Researcher: This site mixes greasy side chains, acidic groups and the edge of a strand, so a binder has to reconcile shape, charge and backbone hydrogen bonding. The target is a DUF3107 domain-containing protein from Actinomycetes, and the binder is a nanobody, numbered sequentially.

Target: MEVKIGIADSNRELVFKTGMSPEDVRSRVETALTADSKAVLELEDEKGRSFLVSTDKVAYVEIGETVRRPVGFLS

Starting nanobody: EVQLVESGGGLVQTGDSLRLSCAASGSGVFFLVMAWFRQAPGKQRELVARVRLVSRTEYADFAKVRFTISRDTAKQTVYLQMSSLRPEDTAVYYCAVPYGGGRYWGQGTQVTVSS

Predicted starting complex, target first:
């Protein structure tokens, strides 16, 4: 699953693939959104590396395409 | 795709209040920054207010006292409560979010304040 993080005050995106479920990513983003103080958004890529971004520096989080092409009718 | 749907504009008299709403939607997108801008006829579009986190808000000088930005994070909706409206507040009010390396705008909602 691909995750894009838009960086505040920049035209840049951080893009990586994660093994986290969409629900887990949403939960972390929602927790960061509702924090009363500065927090850190921590997500993991497929290799288990942690990406840590201050919530002050995040403009948006997009959960990329998770669609797999179904091939159940052929092959 | 990201969609911004603004509402709440209209014709009001000097001293009235209005509450603008903007619902942001996008498949799998969560916005941490949401903002209101306005554009009066013949003028450049200008920031009115921005919210970054629940407690982090920024206001233009003209808006600091009379306007309040707030958000409903569950609905991804941003509000602009406008009080003590003046004829100079007449403008198209735009919802904005940072997206795709740029800024994405709604269609705008007209606010007209008669004297």
């Amino acid at each position: 699953m691909e995750v894009k993080i838009g960086i505040a005050d920049s035209n840049r995106e951080l893009v990586f693939k994660t093994g986290m479920s969409p629900e887990d990513v949403r939960s972390r983003v929602e927790t960061a959104l509702t924090a009363d103080s500065k927090a850190v958004l921590e997500l993991e890529d497929e290799k288990g590396r942690s990406f840590l971004v201050s919530t002050d520096k995040v403009a948006y989080v997009e959960i990329g395409e998770t669609v797999r092409r179904p091939v159940g009718f052929l092959s | 795709e990201v969609q911004l749907v603004e509402s709440g504009g209209g014709l009001v008299q000097t001293g009235d209040s209005l509450r603008l709403s903007c619902a942001a939607s996008g498949s799998g997108v969560f916005f941490l920054v949401m903002a209101w801008f306005r554009q009066a006829p013949g003028k450049q579009r200008e920031l009115v207010a921005r919210v970054r986190l629940v407690s982090r808000t920024e206001y233009a000088d003209f808006a600091k006292v009379r306007f309040t930005i707030s958000r409903d994070t569950a609905k991804q909706t941003v509000y602009l409560q406008m009080s003590s409206l003046r004829p100079e507040d007449t403008a198209v009010y735009y919802c904005a979010v940072p997206y795709g390396g740029g800024r994405y705008w709604g269609q705008g909602t007209q606010v007209t304040v008669s004297s």

Modeller: All structures and binding effects here are computed, not measured. Initially, the binder's CDR1 loop pairs its backbone with target A59, V61 and I63. CDR2 meets the region around target T34 and D56, and CDR3 lies against target Y60 and E62. Each round is compared with the incumbent, the best design so far.

Researcher: What does L32I do in CDR1?

Modeller: It is predicted to be harmless, and the incumbent stays. Like leucine, isoleucine touches target L33, V58 and A59 and keeps the backbone bond to A59. It also reaches target Y60, but the pose shifts, trading some contacts for others.

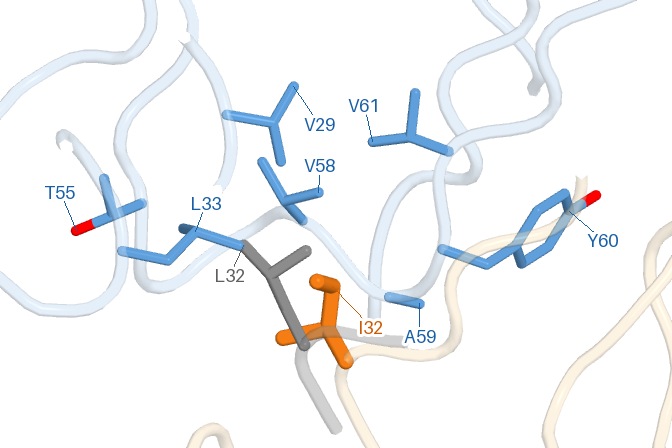
L32I near target L33, V58, A59 and Y60, with the old side chain gray, the new one orange and target residues blue. Only one of the repeated predictions is pictured each time, with dashes for its possible hydrogen bonds; the text follows the consensus of the predictions, so the two can differ.

Researcher: And V54M, in CDR2?

Modeller: Predicted binding is about the same, so valine remains. Both side chains rest against target T34, and methionine's extra length finds no new partner.

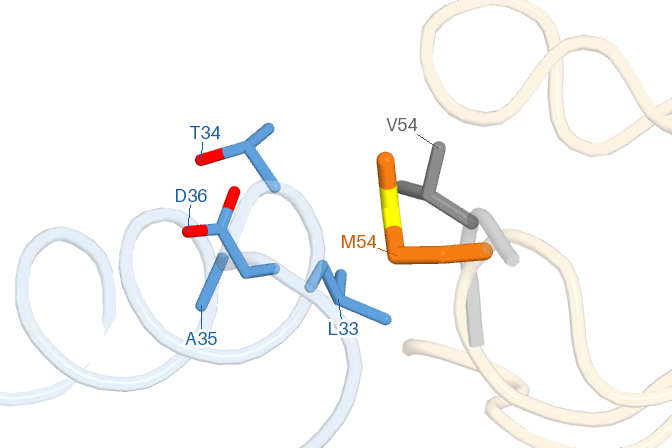
V54M beside target L33, T34, A35 and D36.

Researcher: What about L53G in CDR2 together with G100R in CDR3?

Modeller: The pair is predicted to boost binding, and both mutations enter the incumbent. Binder position 53 gives up its contact with target T55 and only grazes target L33. R100 keeps the backbone bond to target Y60 and adds a salt bridge to target E62, though the like-charged target K4 is close. The bridge is a plausible cause, but neither mutation is tested alone.

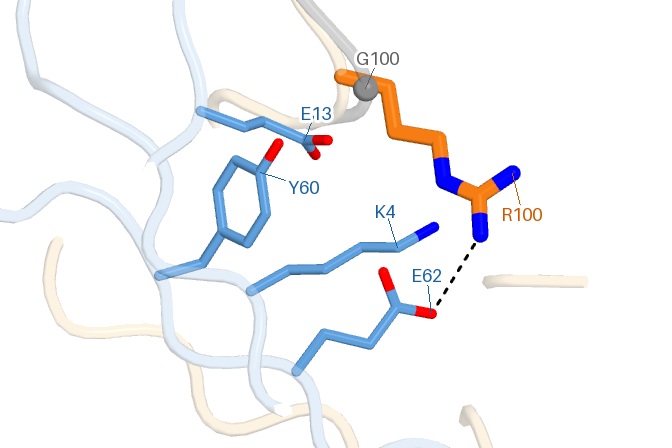
G100R among target K4, E13, Y60 and E62.

Researcher: How does G28A fare in CDR1?

Modeller: It is predicted to be neutral and is not kept. Either residue bonds to target I63 through the backbone, which needs no side chain. Binder L32 loses a contact with target Y60, at no evident cost.

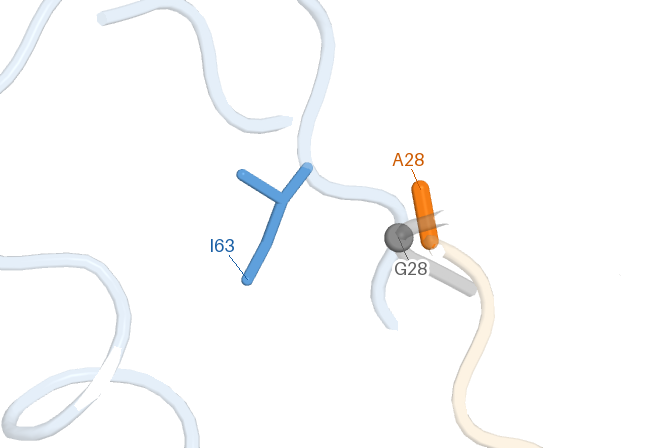
G28A next to target I63.

Researcher: Suppose the binder takes G53S.

Modeller: That is predicted to be harmless, with no gain, so glycine stays. Serine skims target T55 and D56 as well as L33, but its hydroxyl finds no steady hydrogen bond.

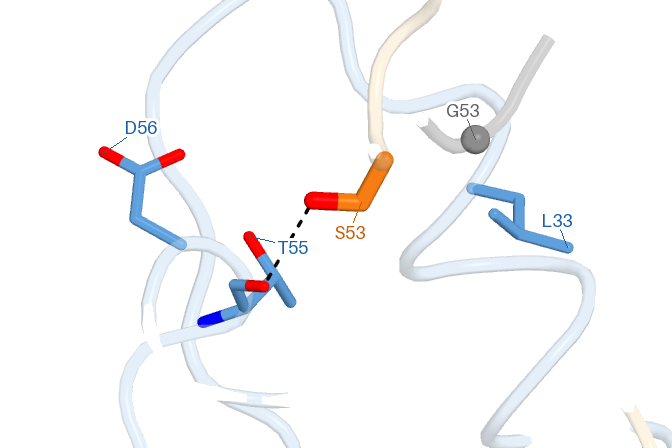
G53S near target L33, T55 and D56.

Researcher: And R52K, also in CDR2?

Modeller: Predicted binding holds level, and arginine is retained. In this incumbent, R52 leans against target D56 and bonds to its backbone, whereas lysine has no lasting partner. Those contacts seem to contribute little here.

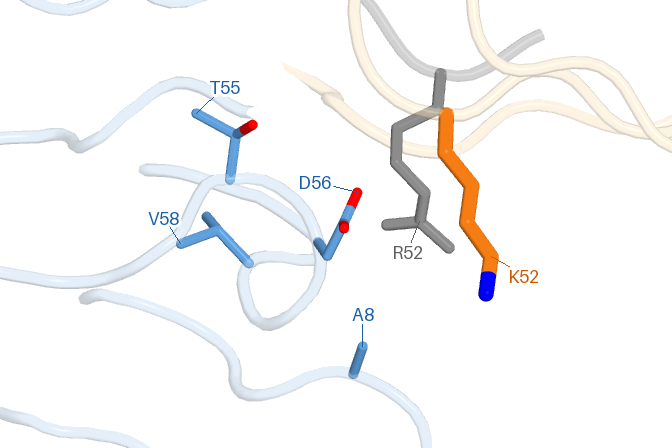
R52K with target A8, T55, D56 and V58.

Researcher: What happens with V54G?

Modeller: It is predicted to be helpful and joins the incumbent. Valine's side-chain contacts with target L33 and T34 give way to backbone hydrogen bonds with target A32 and L33. Glycine may let the loop settle closer to the helix.

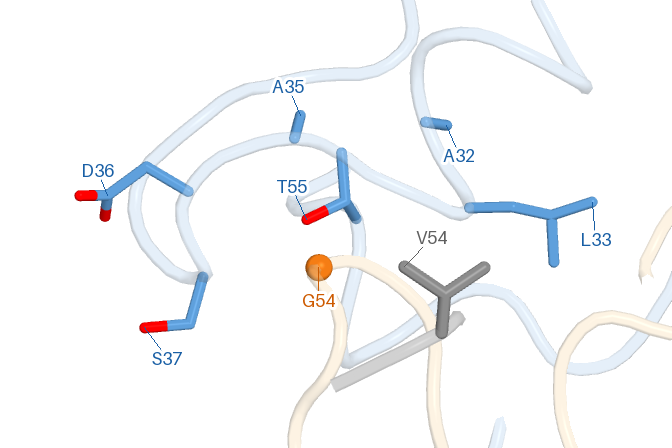
V54G near target A32, L33 and D36, with the old binder laid onto the new pose.

Researcher: What of L32F?

Modeller: This mutation is predicted to boost binding and is carried forward. Phenylalanine keeps leucine's contacts with target V29, L33, V58 and A59, plus the backbone bond to A59. It leaves target Y60 and reaches target A32, T55 and V61. The broad ring probably fills this largely hydrophobic hollow between helix and strand more completely. The gain comes despite binder G54 losing its bond to target A32.

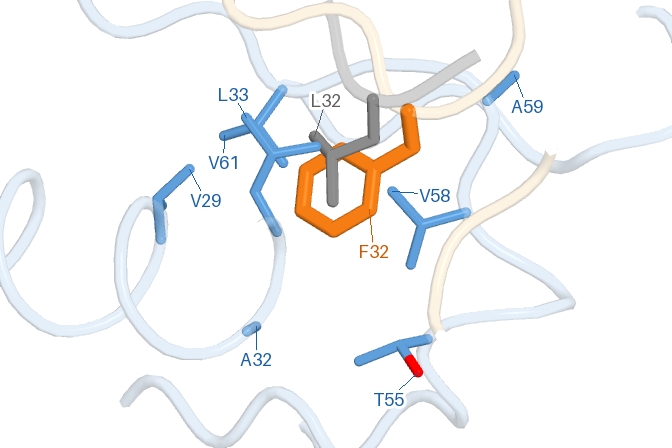
L32F among target V29, A32, L33, T55, V58, A59 and V61.

Researcher: How about V29N in CDR1 with R52K?

Modeller: Together they are predicted to be harmful, and both are dropped. Binder V29 sits against target E62, while asparagine only brushes it and target V61. R52 now has a salt bridge to target D9, which lysine fails to keep, and binder R56 loses its bridge to target D56. R52K alone was neutral, but in an earlier incumbent with different contacts, so the blame cannot be assigned.

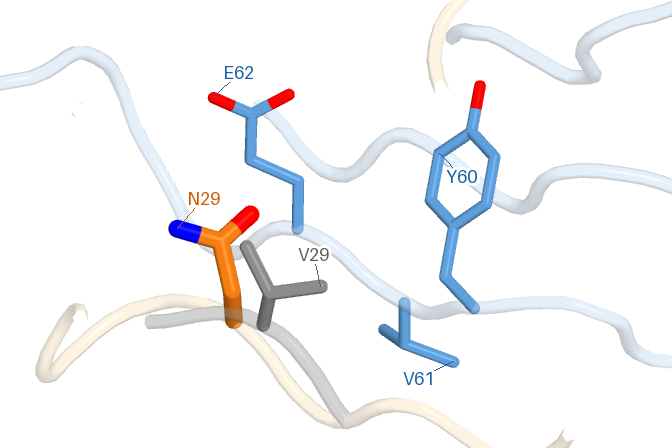
V29N beside target Y60, V61 and E62.

Researcher: And V29I in the binder?

Modeller: It is predicted to be harmless, leaving the incumbent in place. Isoleucine is branched and nonpolar like valine, and lies against target E62 in the same way.

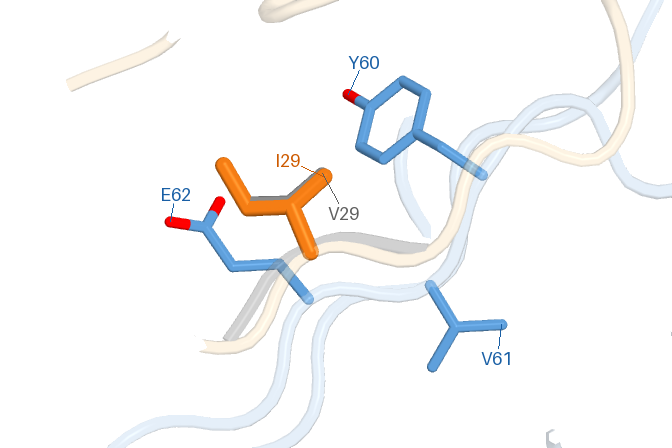
V29I beside target Y60, V61 and E62.

Researcher: What does F32M do?

Modeller: It is predicted to diminish binding sharply, so phenylalanine stays. Methionine holds the backbone bond to target A59 but loses touch with target V29, T55 and V61. New contacts from binder R56 to target S37 and D56 do not compensate. A slim, flexible chain seems a poor substitute for the ring.

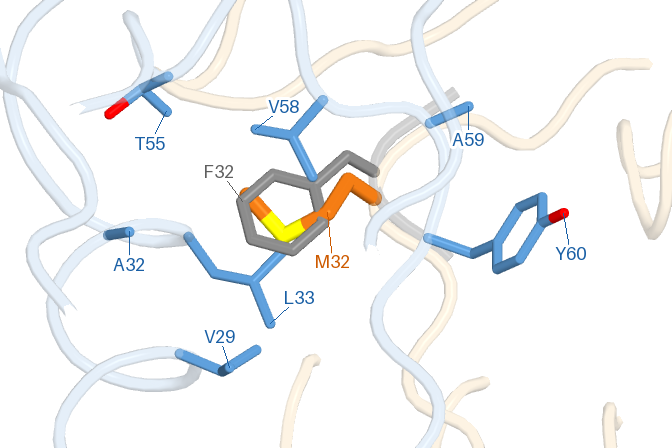
F32M among target V29, A32, L33, T55, V58, A59 and Y60.

Researcher: Where does G54D leave things?

Modeller: Predicted binding is essentially unchanged, and the mutation is set aside. In the current pose, glycine only skims target A35, D36, S37 and T55. Aspartate meets target K38 and D56, where added contact may be offset by repulsion from D56. So glycine is not the only workable residue here.

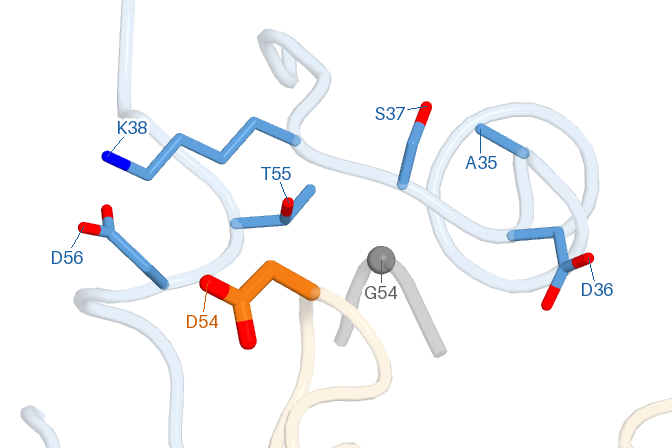
G54D near target D36, S37, K38 and D56.

Researcher: What about F32L with R100P?

Modeller: The combination is predicted to be very harmful and is discarded. Leucine reaches target L33, V58 and Y60 but misses much of the hollow. Proline touches target Y60, but has neither a backbone NH to donate nor a charge, and both the bond to Y60 and the bridge to target E62 vanish. Binder Y99 also loses its close fit against E62. The earlier L32F round suggests that removing the ring explains part of the loss.

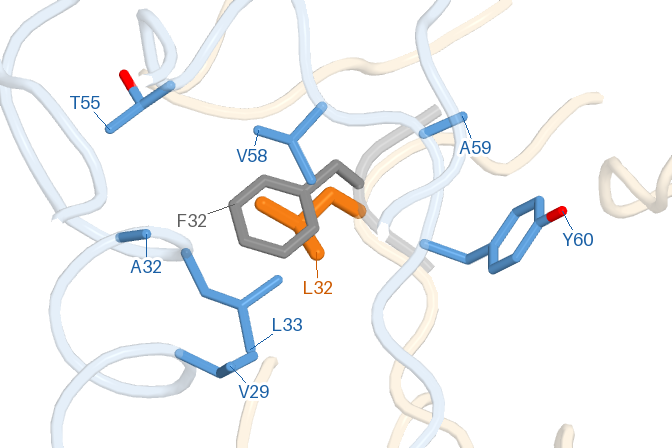
F32L among target V29, A32, L33, T55, V58, A59 and Y60.

Researcher: And F32R with G54N?

Modeller: A large drop in binding is predicted, so neither is kept. Arginine hydrogen-bonds to the backbone of target L33, A35 and T55, while binder N54 and S55 bond to target D36. However, the ring's contacts with target V29, A32 and V61 go, binder V33 loses its hold on target A59, and binder R52 loses its bridge to target D9. The new polar bonds apparently cannot repay that.

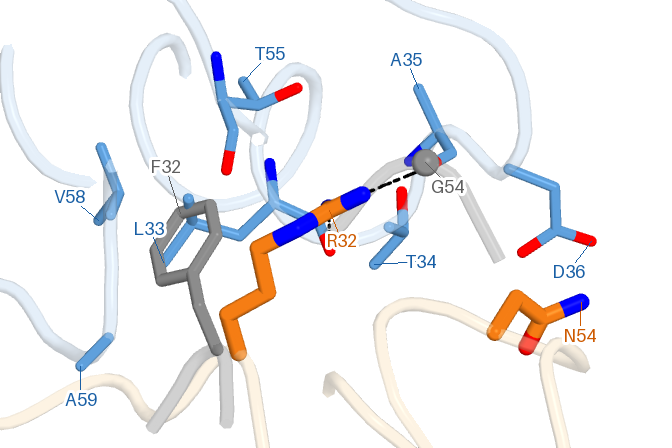
F32R and G54N near target L33, A35, D36, T55 and A59.

Researcher: How do G28V and G54R fare together?

Modeller: They are predicted to diminish binding, and the incumbent stands. V28 keeps the backbone bond to target I63. R54 gains a backbone bond to target L33, contact with target T34 and a salt bridge to target D36, while binder V33 slips off the side of target A59. The contacts do not clearly explain the loss, and either mutation could be responsible.

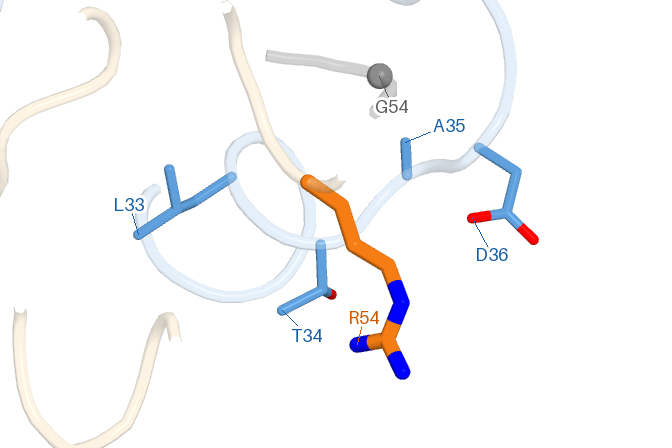
G54R near target L33, T34, A35 and D36, with the old binder laid onto the new pose.

Researcher: What about F32R alone?

Modeller: It is predicted to be strongly harmful and is not adopted. Arginine forms a salt bridge with target D56 and bonds to the backbone of target T55, but abandons target V29, A32 and V61. Binder V33, R52 and framework residue T73 also lose contacts. This mutation therefore suffices for a large loss without G54N, probably because a charged chain leaves the hydrophobic hollow poorly filled.

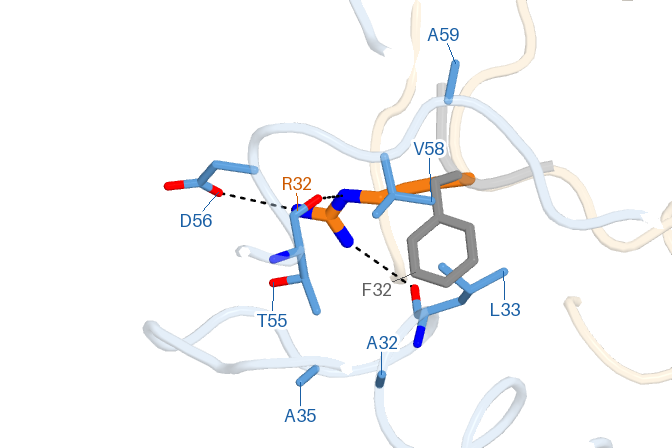
F32R among target A32, L33, T55, D56, V58 and A59.

Researcher: Which design comes out best overall?

Modeller: The one carrying L32F, L53G, V54G and G100R, which is predicted to bind far better than the start, with a confidently modelled interface.

Final nanobody: EVQLVESGGGLVQTGDSLRLSCAASGSGVFFFVMAWFRQAPGKQRELVARVRGGSRTEYADFAKVRFTISRDTAKQTVYLQMSSLRPEDTAVYYCAVPYRGGRYWGQGTQVTVSS

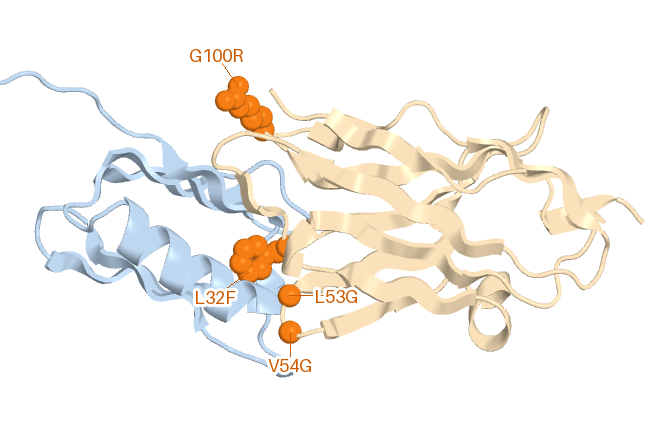
The final complex, with the target pale blue, the binder pale orange and side chains that differ from the start as orange spheres.

Researcher: What does this target want from a binder?

Modeller: The predictions favor a CDR1 backbone paired with target A59, V61 and I63, with two phenylalanines alongside. Binder F30, never varied, covers target R26, V29 and I63. Binder F32 has the clearest support, filling the hollow around target L33, V58 and V61 better than leucine, methionine or arginine.

Around that core, they favor valine or isoleucine at binder 29, glycine or alanine at 28, and glycine or serine at 53. At 54, glycine beats valine, and aspartate does about as well as glycine. Binder R52, R56 and R100 face target D9, D56 and E62 respectively, with Y99 also bonding to E62, though the individual worth of these bridges is uncertain.

Above all, the predictions argue against trading the ring at binder 32 for a slimmer or charged side chain, even one that brings new hydrogen bonds or a salt bridge.